The target is a DUF1330 domain-containing protein from Alphaproteobacteria.

Target sequence: MKGYWVCIYEKIHNEEKLKDYALKAKPAVEKFSGKFIIRGGKNRTNDGINSPRTVVVEFPDYNTAIECYDSKDYKEAHNILIGHAERHHQIVEGS

Starting binder sequence: NNLSESERQRLLSELDDLINAFIDSDVSGERALEIIQRLLALYIAIKAGDQEAVAEARRTMVEGRAHLAQ

The two are predicted to dock like this:
């Protein structure tokens, strides 16, 4: 069973910080065999709070998705984003 | 070379599009990442009014587009 990062942005306060984060997060995710299957694609919010950007990353399994999030490389990337965007980030096991 | 305001906004839009295209692509590797990180730094400088960054941004964009075409 695959592991997934499901990330729904509510607000982006600083686009430049988001870009900087994304550029550093990309190699961190790839190091753990993460594959971006949704990244900022065209979207429509039907219920709940509007979201300008959704990102979904697929990992080989749930534990690998956890290890990636907890890794040094990802934490360094994530620190760039803290305070500059509001998002729901969830790690979920697939079917 | 000093750009008009409209030329500056067009360049910033092109840089933004290229950076986002890379972020949302499967393109990877140290060199590609270095190029796009440099483009982001140049974007920030030009947005802040640094006219000297324009020529380097244009040259670096050519290299960045080449990486996206691979």

All structures and binding changes here are computed, not measured, with each outcome reflecting how a model judges the variant's interface.

## Trial 1: Ile46

The first replacement is Ile46 to Val, in the binder's second helix, where the isoleucine has no lasting contact with the target. The change is expected to hurt binding, so the starting sequence remains the working design. The variant cannot be placed reliably on the target. Losing a methyl group may loosen the binder's own packing, but the contacts offer no explanation.

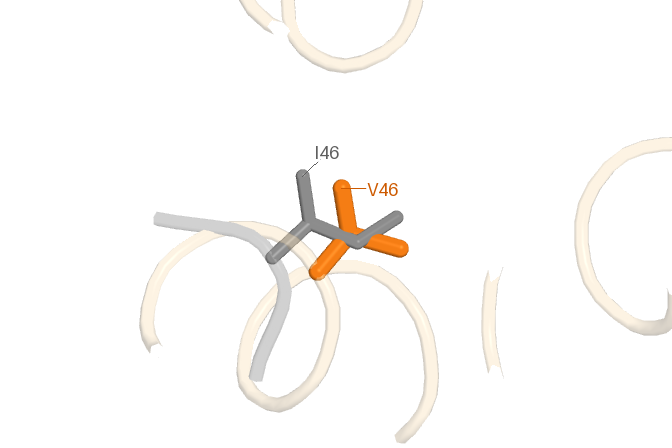
Ile46 to Val, with the old side chain gray and the new one orange; target residues, blue in close-ups, are too distant to appear here. In every panel, a dashed line is a polar contact in that particular model; a bond that most other predictions lack is treated as absent in the text.

## Trial 2: Ser25

Ser25 to Glu alters the loop after the binder's first helix, where the serine makes backbone hydrogen bonds with target Lys26 and Arg39. The result is a large predicted loss. No dependable binding arrangement emerges. An acid might seem well suited to these basic neighbors, but the loop may need a small residue to bring its backbone close.

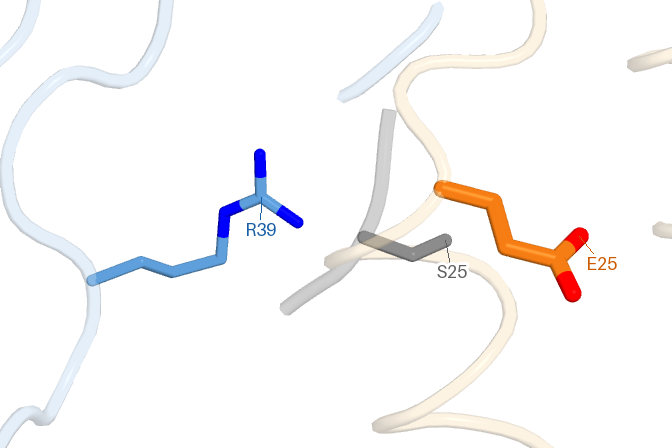
Ser25 to Glu, shown with target Arg39.

## Trial 3: Asn20 and Phe22

Asn20 to Glu and Phe22 to Tyr both fall in the first helix. Asn20 only grazes target Lys19, while Phe22 rests against target Leu23 and Lys26. Together they are expected to reduce affinity sharply. The modelled complex becomes uncertain. Tyrosine's added hydroxyl may be awkward to bury, though the glutamate could also contribute.

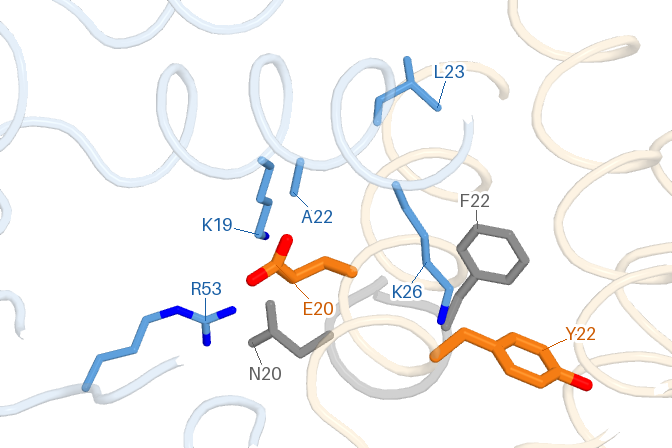
Asn20 to Glu and Phe22 to Tyr, with target Lys19, Ala22, Leu23, Lys26 and Arg53.

## Trial 4: Thr60

Thr60 to Leu changes a third-helix residue that makes no consistent contact with the target. It brings a large predicted gain and enters the working design. The leucine has no steady target contact either, so the benefit is probably indirect. Leucine favors helices more than threonine does and offers more nonpolar surface, which may steady the fold behind the binding face.

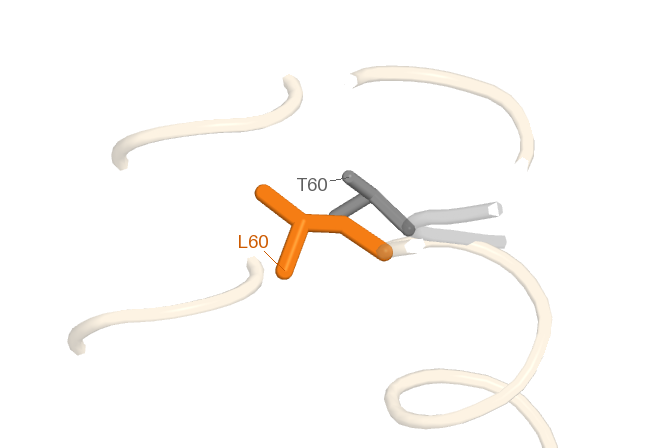
Thr60 to Leu, with no target residue near enough to draw.

## Trial 5: Asn20 and Ile44

Asn20 to Glu is now paired with Ile44 to Met. Asn20 lightly touches target Lys19, and Ile44, in the second helix, lies against target Glu16. This variant is a poorer predicted binder than the working design. Glu20 still only brushes Lys19, Met44 scarcely reaches Glu16, and binder Asp24 no longer leans on target Arg39. Flexible methionine may fill the space less well than branched isoleucine, but the two replacements cannot be judged separately.

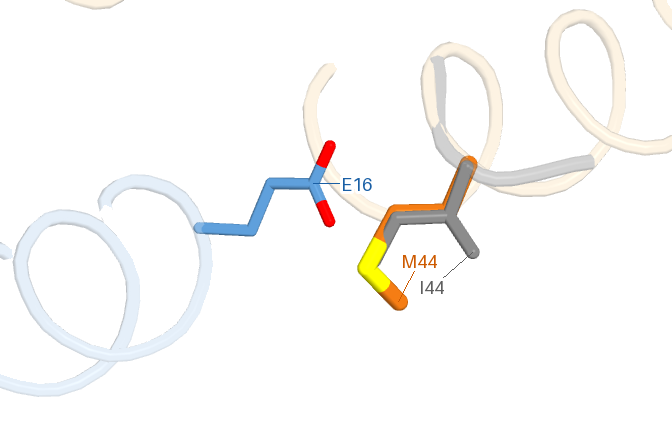
Ile44 to Met, beside target Glu16.

## Trial 6: Val27 and Ser28

The loop receives Val27 to Glu and Ser28 to His. Val27 has a backbone hydrogen bond with target Lys26, and Ser28 makes glancing contact with target Glu30. The pair is expected to hurt binding badly. The binder's position is left unresolved. Either side chain could reshape the loop, and the new acid might also be repelled by the target's Glu30.

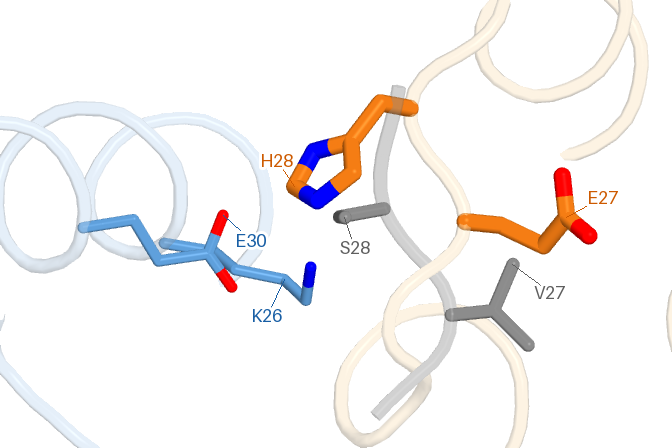
Val27 to Glu and Ser28 to His, with target Lys26 and Glu30.

## Trial 7: Asp24 and Lys47

This trial combines Asp24 to Asn with Lys47 to Arg. Asp24, ending the first helix, sits against target Arg39 and forms a salt bridge with target Arg53; Lys47, in the second helix, pairs with target Glu16. A large loss is predicted. Arg47 keeps the salt bridge and also presses against Glu16, whereas Asn24 loses its bridge and hardly touches Arg39. Removing a negative charge beside the target's arginines seems the likelier cause, though it is not tested alone.

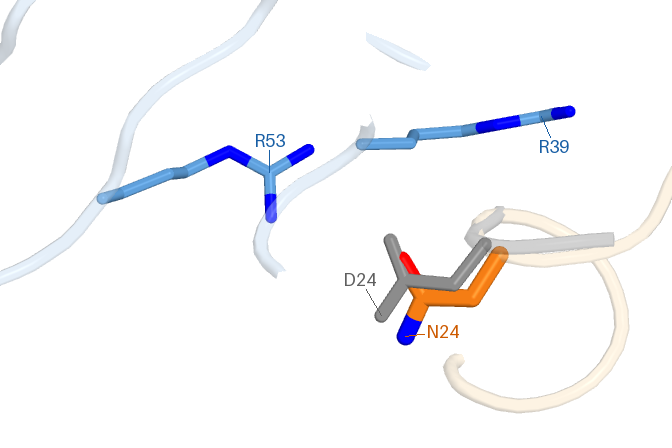
Asp24 to Asn, with target Arg39 and Arg53.

## Trial 8: Ile23 and Asp24

Ile23 to Phe and Asp24 to Ala change neighbors in the first helix. Ile23 nestles among target Lys19, Ala22 and Leu23, and Asp24 engages target Arg39 and Arg53. Predicted affinity falls steeply. There is no trustworthy placement from which to read new contacts. A rigid ring may crowd the isoleucine's site, while alanine cannot supply the aspartate's charge.

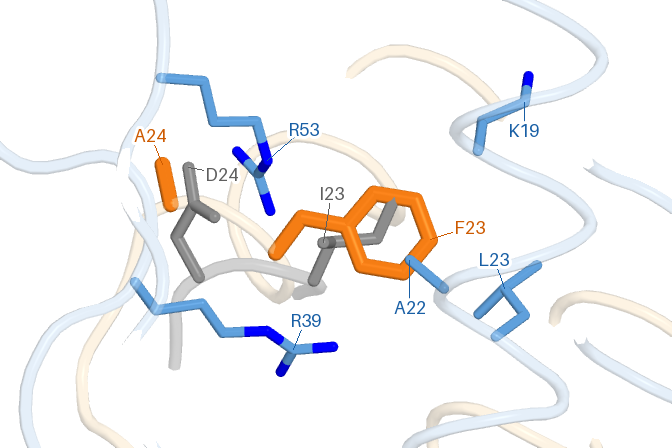
Ile23 to Phe and Asp24 to Ala, with target Lys19, Ala22, Leu23, Arg39 and Arg53.

## Trial 9: Ile19 and Asp24

Next come Ile19 to Glu and Asp24 to Glu. Ile19, in the first helix, lies along target Lys19, and Asp24 meets the same target arginines as before. The variant is a much poorer predicted binder. How it would sit on the target is unclear. Lysine has a nonpolar stem beneath its charged tip, so isoleucine may suit it better here than an acid does. The longer side chain at binder position 24 could also misplace its charge.

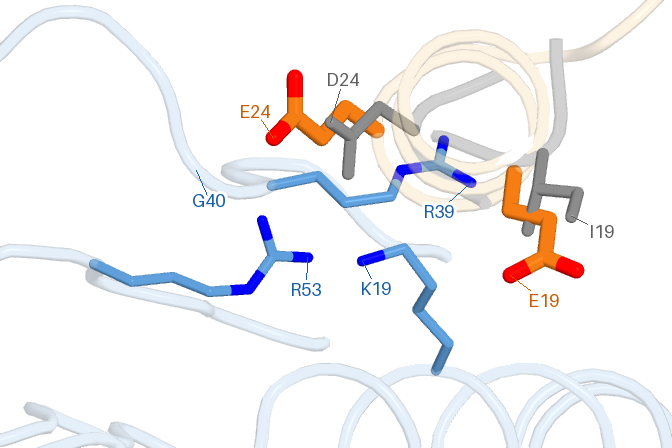
Ile19 to Glu and Asp24 to Glu, overlaid on the earlier design's pose, with target Lys19, Arg39, Gly40 and Arg53.

## Trial 10: Ile36 and Leu40

The second helix takes Ile36 to Leu and Leu40 to Lys. Ile36 contacts target Leu23, and Leu40 fits against target Lys19 and Asp20. These replacements are expected to reduce affinity greatly. The prediction gives no reliable complex. A lysine could in principle pair with Asp20, but it would also bring positive charge beside Lys19 and give up leucine's nonpolar bulk. The share due to Leu36 is unknown.

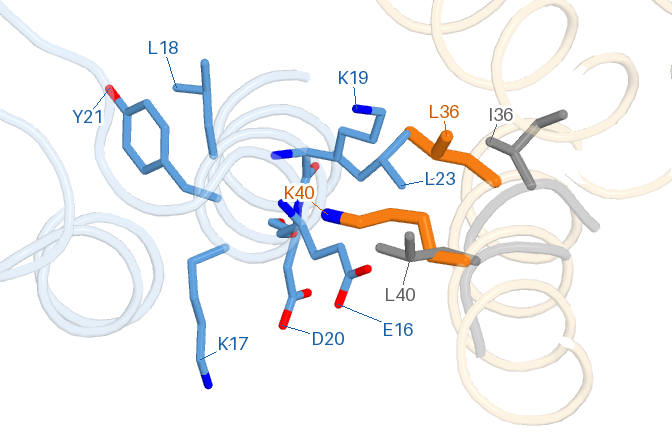
Ile36 to Leu and Leu40 to Lys, overlaid on the earlier design's pose, with target residues including Glu16, Lys19, Asp20 and Leu23.

## Trial 11: Asn20

Asn20 to Asp puts a charge on a side chain that only skims target Lys19. Predicted binding is essentially unchanged, and the working design keeps Asn20. The new aspartate forms a salt bridge with Lys19, while binder Asp24 loses its packing against target Arg39. These effects may cancel, or the bridge may be worth little, as is common for charge pairs exposed to water.

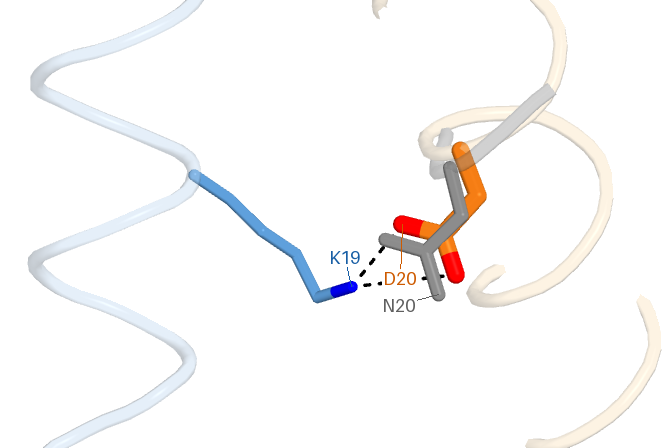
Asn20 to Asp, beside target Lys19.

## Trial 12: Ser13 and Ile36

Ser13 to Ala accompanies Ile36 to Gly. Ser13, in the first helix, has no regular target partner, while Ile36 rests on target Leu23. The combination is expected to enhance affinity, and both replacements join Leu60 in the working design.

Ala13 gains no steady contact, and Gly36 only grazes Leu23. Elsewhere, binder Asn20 gains a hydrogen bond to target Lys19, and binder Phe22 a backbone hydrogen bond to target Lys26. The binder gives up Asp24's salt bridge to target Arg53, Ser25's backbone bond to target Arg39 and Leu33's packing against target Pro27. Removing bulk may let the binder settle differently, and alanine may stabilize its helix, but neither can be credited alone.

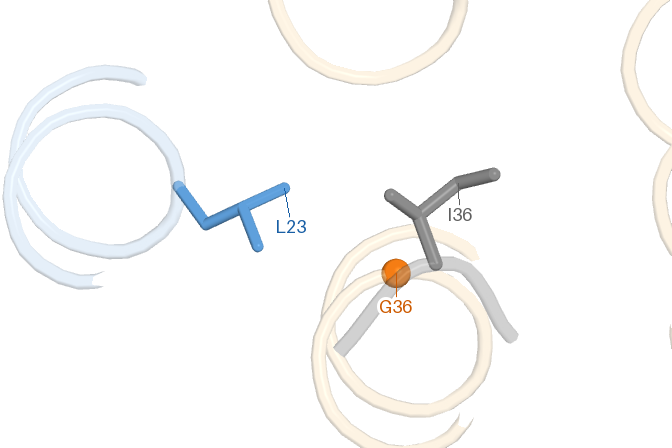
Ile36 to Gly, with target Leu23.

## Trial 13: Leu40

Leu40 to Tyr is tried by itself, at the site facing target Lys19 and Asp20. Against the updated working design, it gives a large predicted loss. The binder no longer has a well-defined position. Tyrosine may be too bulky or too polar, and together with the lysine variant this suggests a preference for a medium-sized aliphatic side chain.

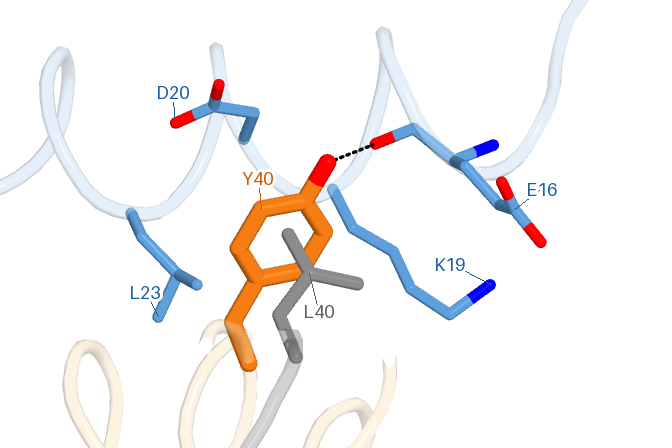
Leu40 to Tyr, with target Glu16, Lys19, Asp20 and Leu23.

## Trial 14: Ile23 and Val27

Here the replacements are Ile23 to Tyr and Val27 to Ala. Ile23 sits among target Lys19, Ala22 and Leu23 and now also makes a backbone hydrogen bond with target Arg39; Val27 makes one with target Lys26. Binding is expected to suffer severely. The interface cannot be modelled with confidence. As with phenylalanine, a ring may fit poorly at binder position 23, although alanine could also leave the loop less supported.

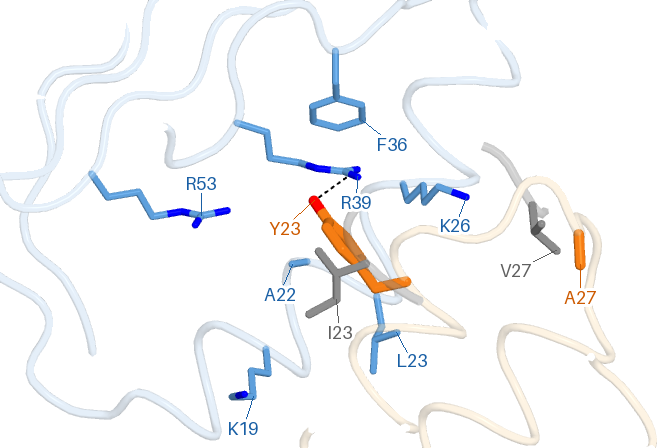
Ile23 to Tyr and Val27 to Ala, with target residues including Lys19, Ala22, Leu23, Lys26 and Arg39.

## Trial 15: Phe22 and Lys47

Phe22 to Asn is combined with Lys47 to Thr. Phe22 has a backbone hydrogen bond with target Lys26, and Lys47 a salt bridge with target Glu16. The outcome is a far poorer predicted binder. Both interactions vanish: Asn22 merely brushes target Leu23, and Thr47 has no stable target contact. Binder Leu40 gains packing against Leu23, apparently too little to compensate. The phenyl ring may help position the backbone, and threonine lacks lysine's reach and charge.

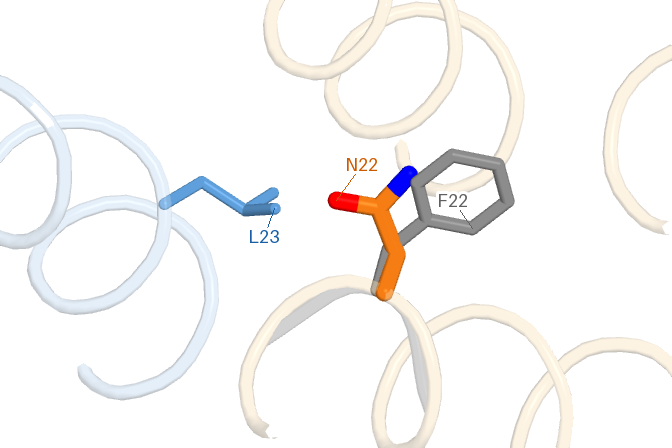
Phe22 to Asn, near target Leu23.

## Trial 16: Asp16 and Asn20

Asp16 to Leu and Asn20 to Trp change first-helix residues that meet target Lys19 through a salt bridge and a hydrogen bond, respectively. A large drop in affinity is predicted. Leu16 lies against Lys19, and Trp20 spreads over target Leu18, Lys19 and Arg53. Binder Asp24 regains its bridge to Arg53, and the backbone bond with target Arg39 shifts from binder Ile23 to Ser25. The added packing probably fails to repay the loss of polar partners for the lysine's charged tip.

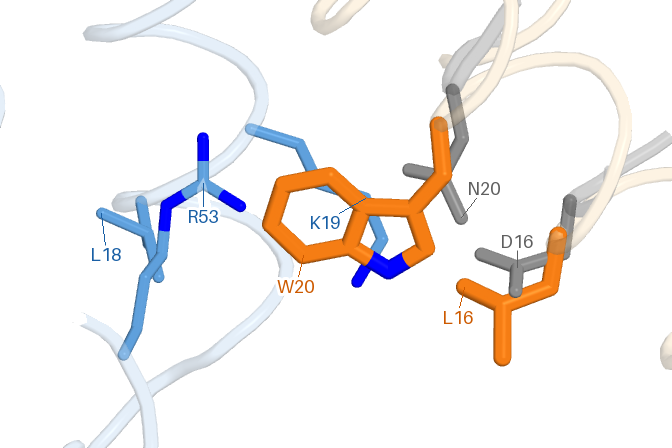
Asp16 to Leu and Asn20 to Trp, with target Leu18, Lys19 and Arg53.

## Trial 17: Ile23 and Leu33

Ile23 to Gln is paired with Leu33 to Ala in the second helix. Both old side chains touch target Leu23, and Ile23 also contacts target Lys19, Ala22 and Arg39. The pair is expected to hurt binding greatly and is not kept.

Gln23 retains only the Ala22 packing and the backbone bond with Arg39, while Ala33 meets target Pro27. Binder Gln37 now touches Leu23 and hydrogen bonds to target Asp20. However, binder Phe22 loses its bond to target Lys26, binder Tyr43 stops packing against target Glu16, and binder Glu30 approaches the like-charged target Asp73. Thinner nonpolar cover around Leu23 plausibly unsettles the wider interface.

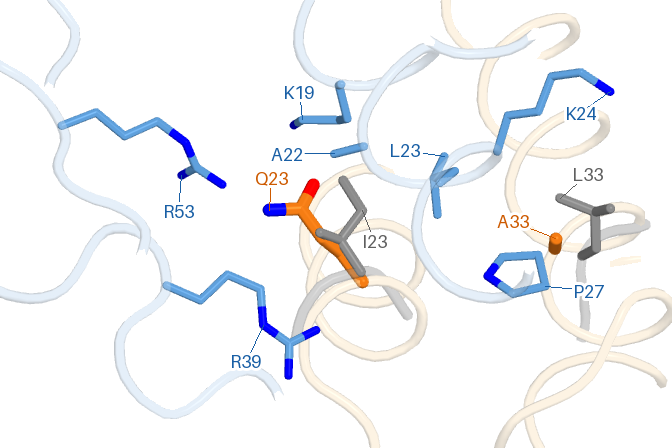
Ile23 to Gln and Leu33 to Ala, with target residues including Lys19, Ala22, Leu23, Pro27 and Arg39.

## The final design and what the target favors

The best design overall comes from trial 12 and carries Ser13 to Ala, Ile36 to Gly and Thr60 to Leu. It is a far better predicted binder than the start, with a confidently modelled interface, although none of the new residues makes substantial target contact.

Final binder sequence: NNLSESERQRLLAELDDLINAFIDSDVSGERALEIGQRLLALYIAIKAGDQEAVAEARRLMVEGRAHLAQ

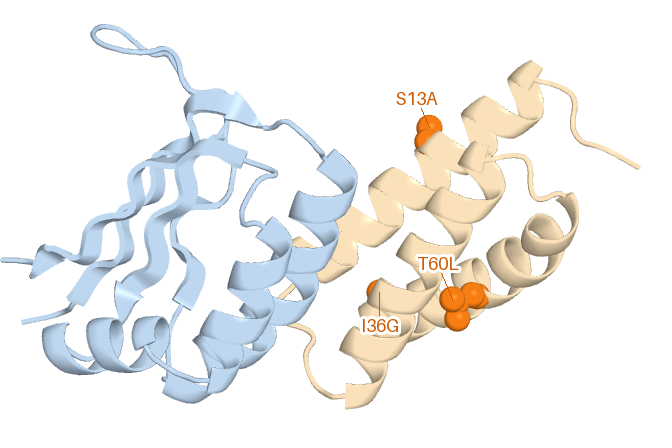
The final complex, with the target pale blue, the binder pale orange and side chains that differ from the start as orange spheres.

The predictions favor aliphatic side chains against the target helix that bears Lys19, Asp20, Ala22 and Leu23. Binder Ile19, Ile23, Leu33 and Leu40 supply this surface. Target Lys19 also appears to want polar partners, provided by binder Asp16 and Asn20; aspartate at position 20 does about as well where tested.

Complementary charges flank this patch. Binder Asp24 forms a salt bridge with target Arg39 in the final model, and binder Lys47 pairs with target Glu16, against which binder Tyr43 and Ile44 also rest. Binder Phe22, Ser25 and Val27 hold target Lys26 through backbone hydrogen bonds, which argues for preserving the loop's shape. Away from these contacts, the predictions favor leucine at binder position 60 and the pairing of Ala13 with Gly36.

The clearest things to avoid in the binder, each tested alone, are glutamate at 25, tyrosine at 40 and, less severely, valine at 46. With less certainty, the paired replacements suggest that the predictions also disfavor aromatic or polar residues at 23, charges at 19 or 40, replacing Phe22 or Val27, and removing the charges at 16, 24 or 47.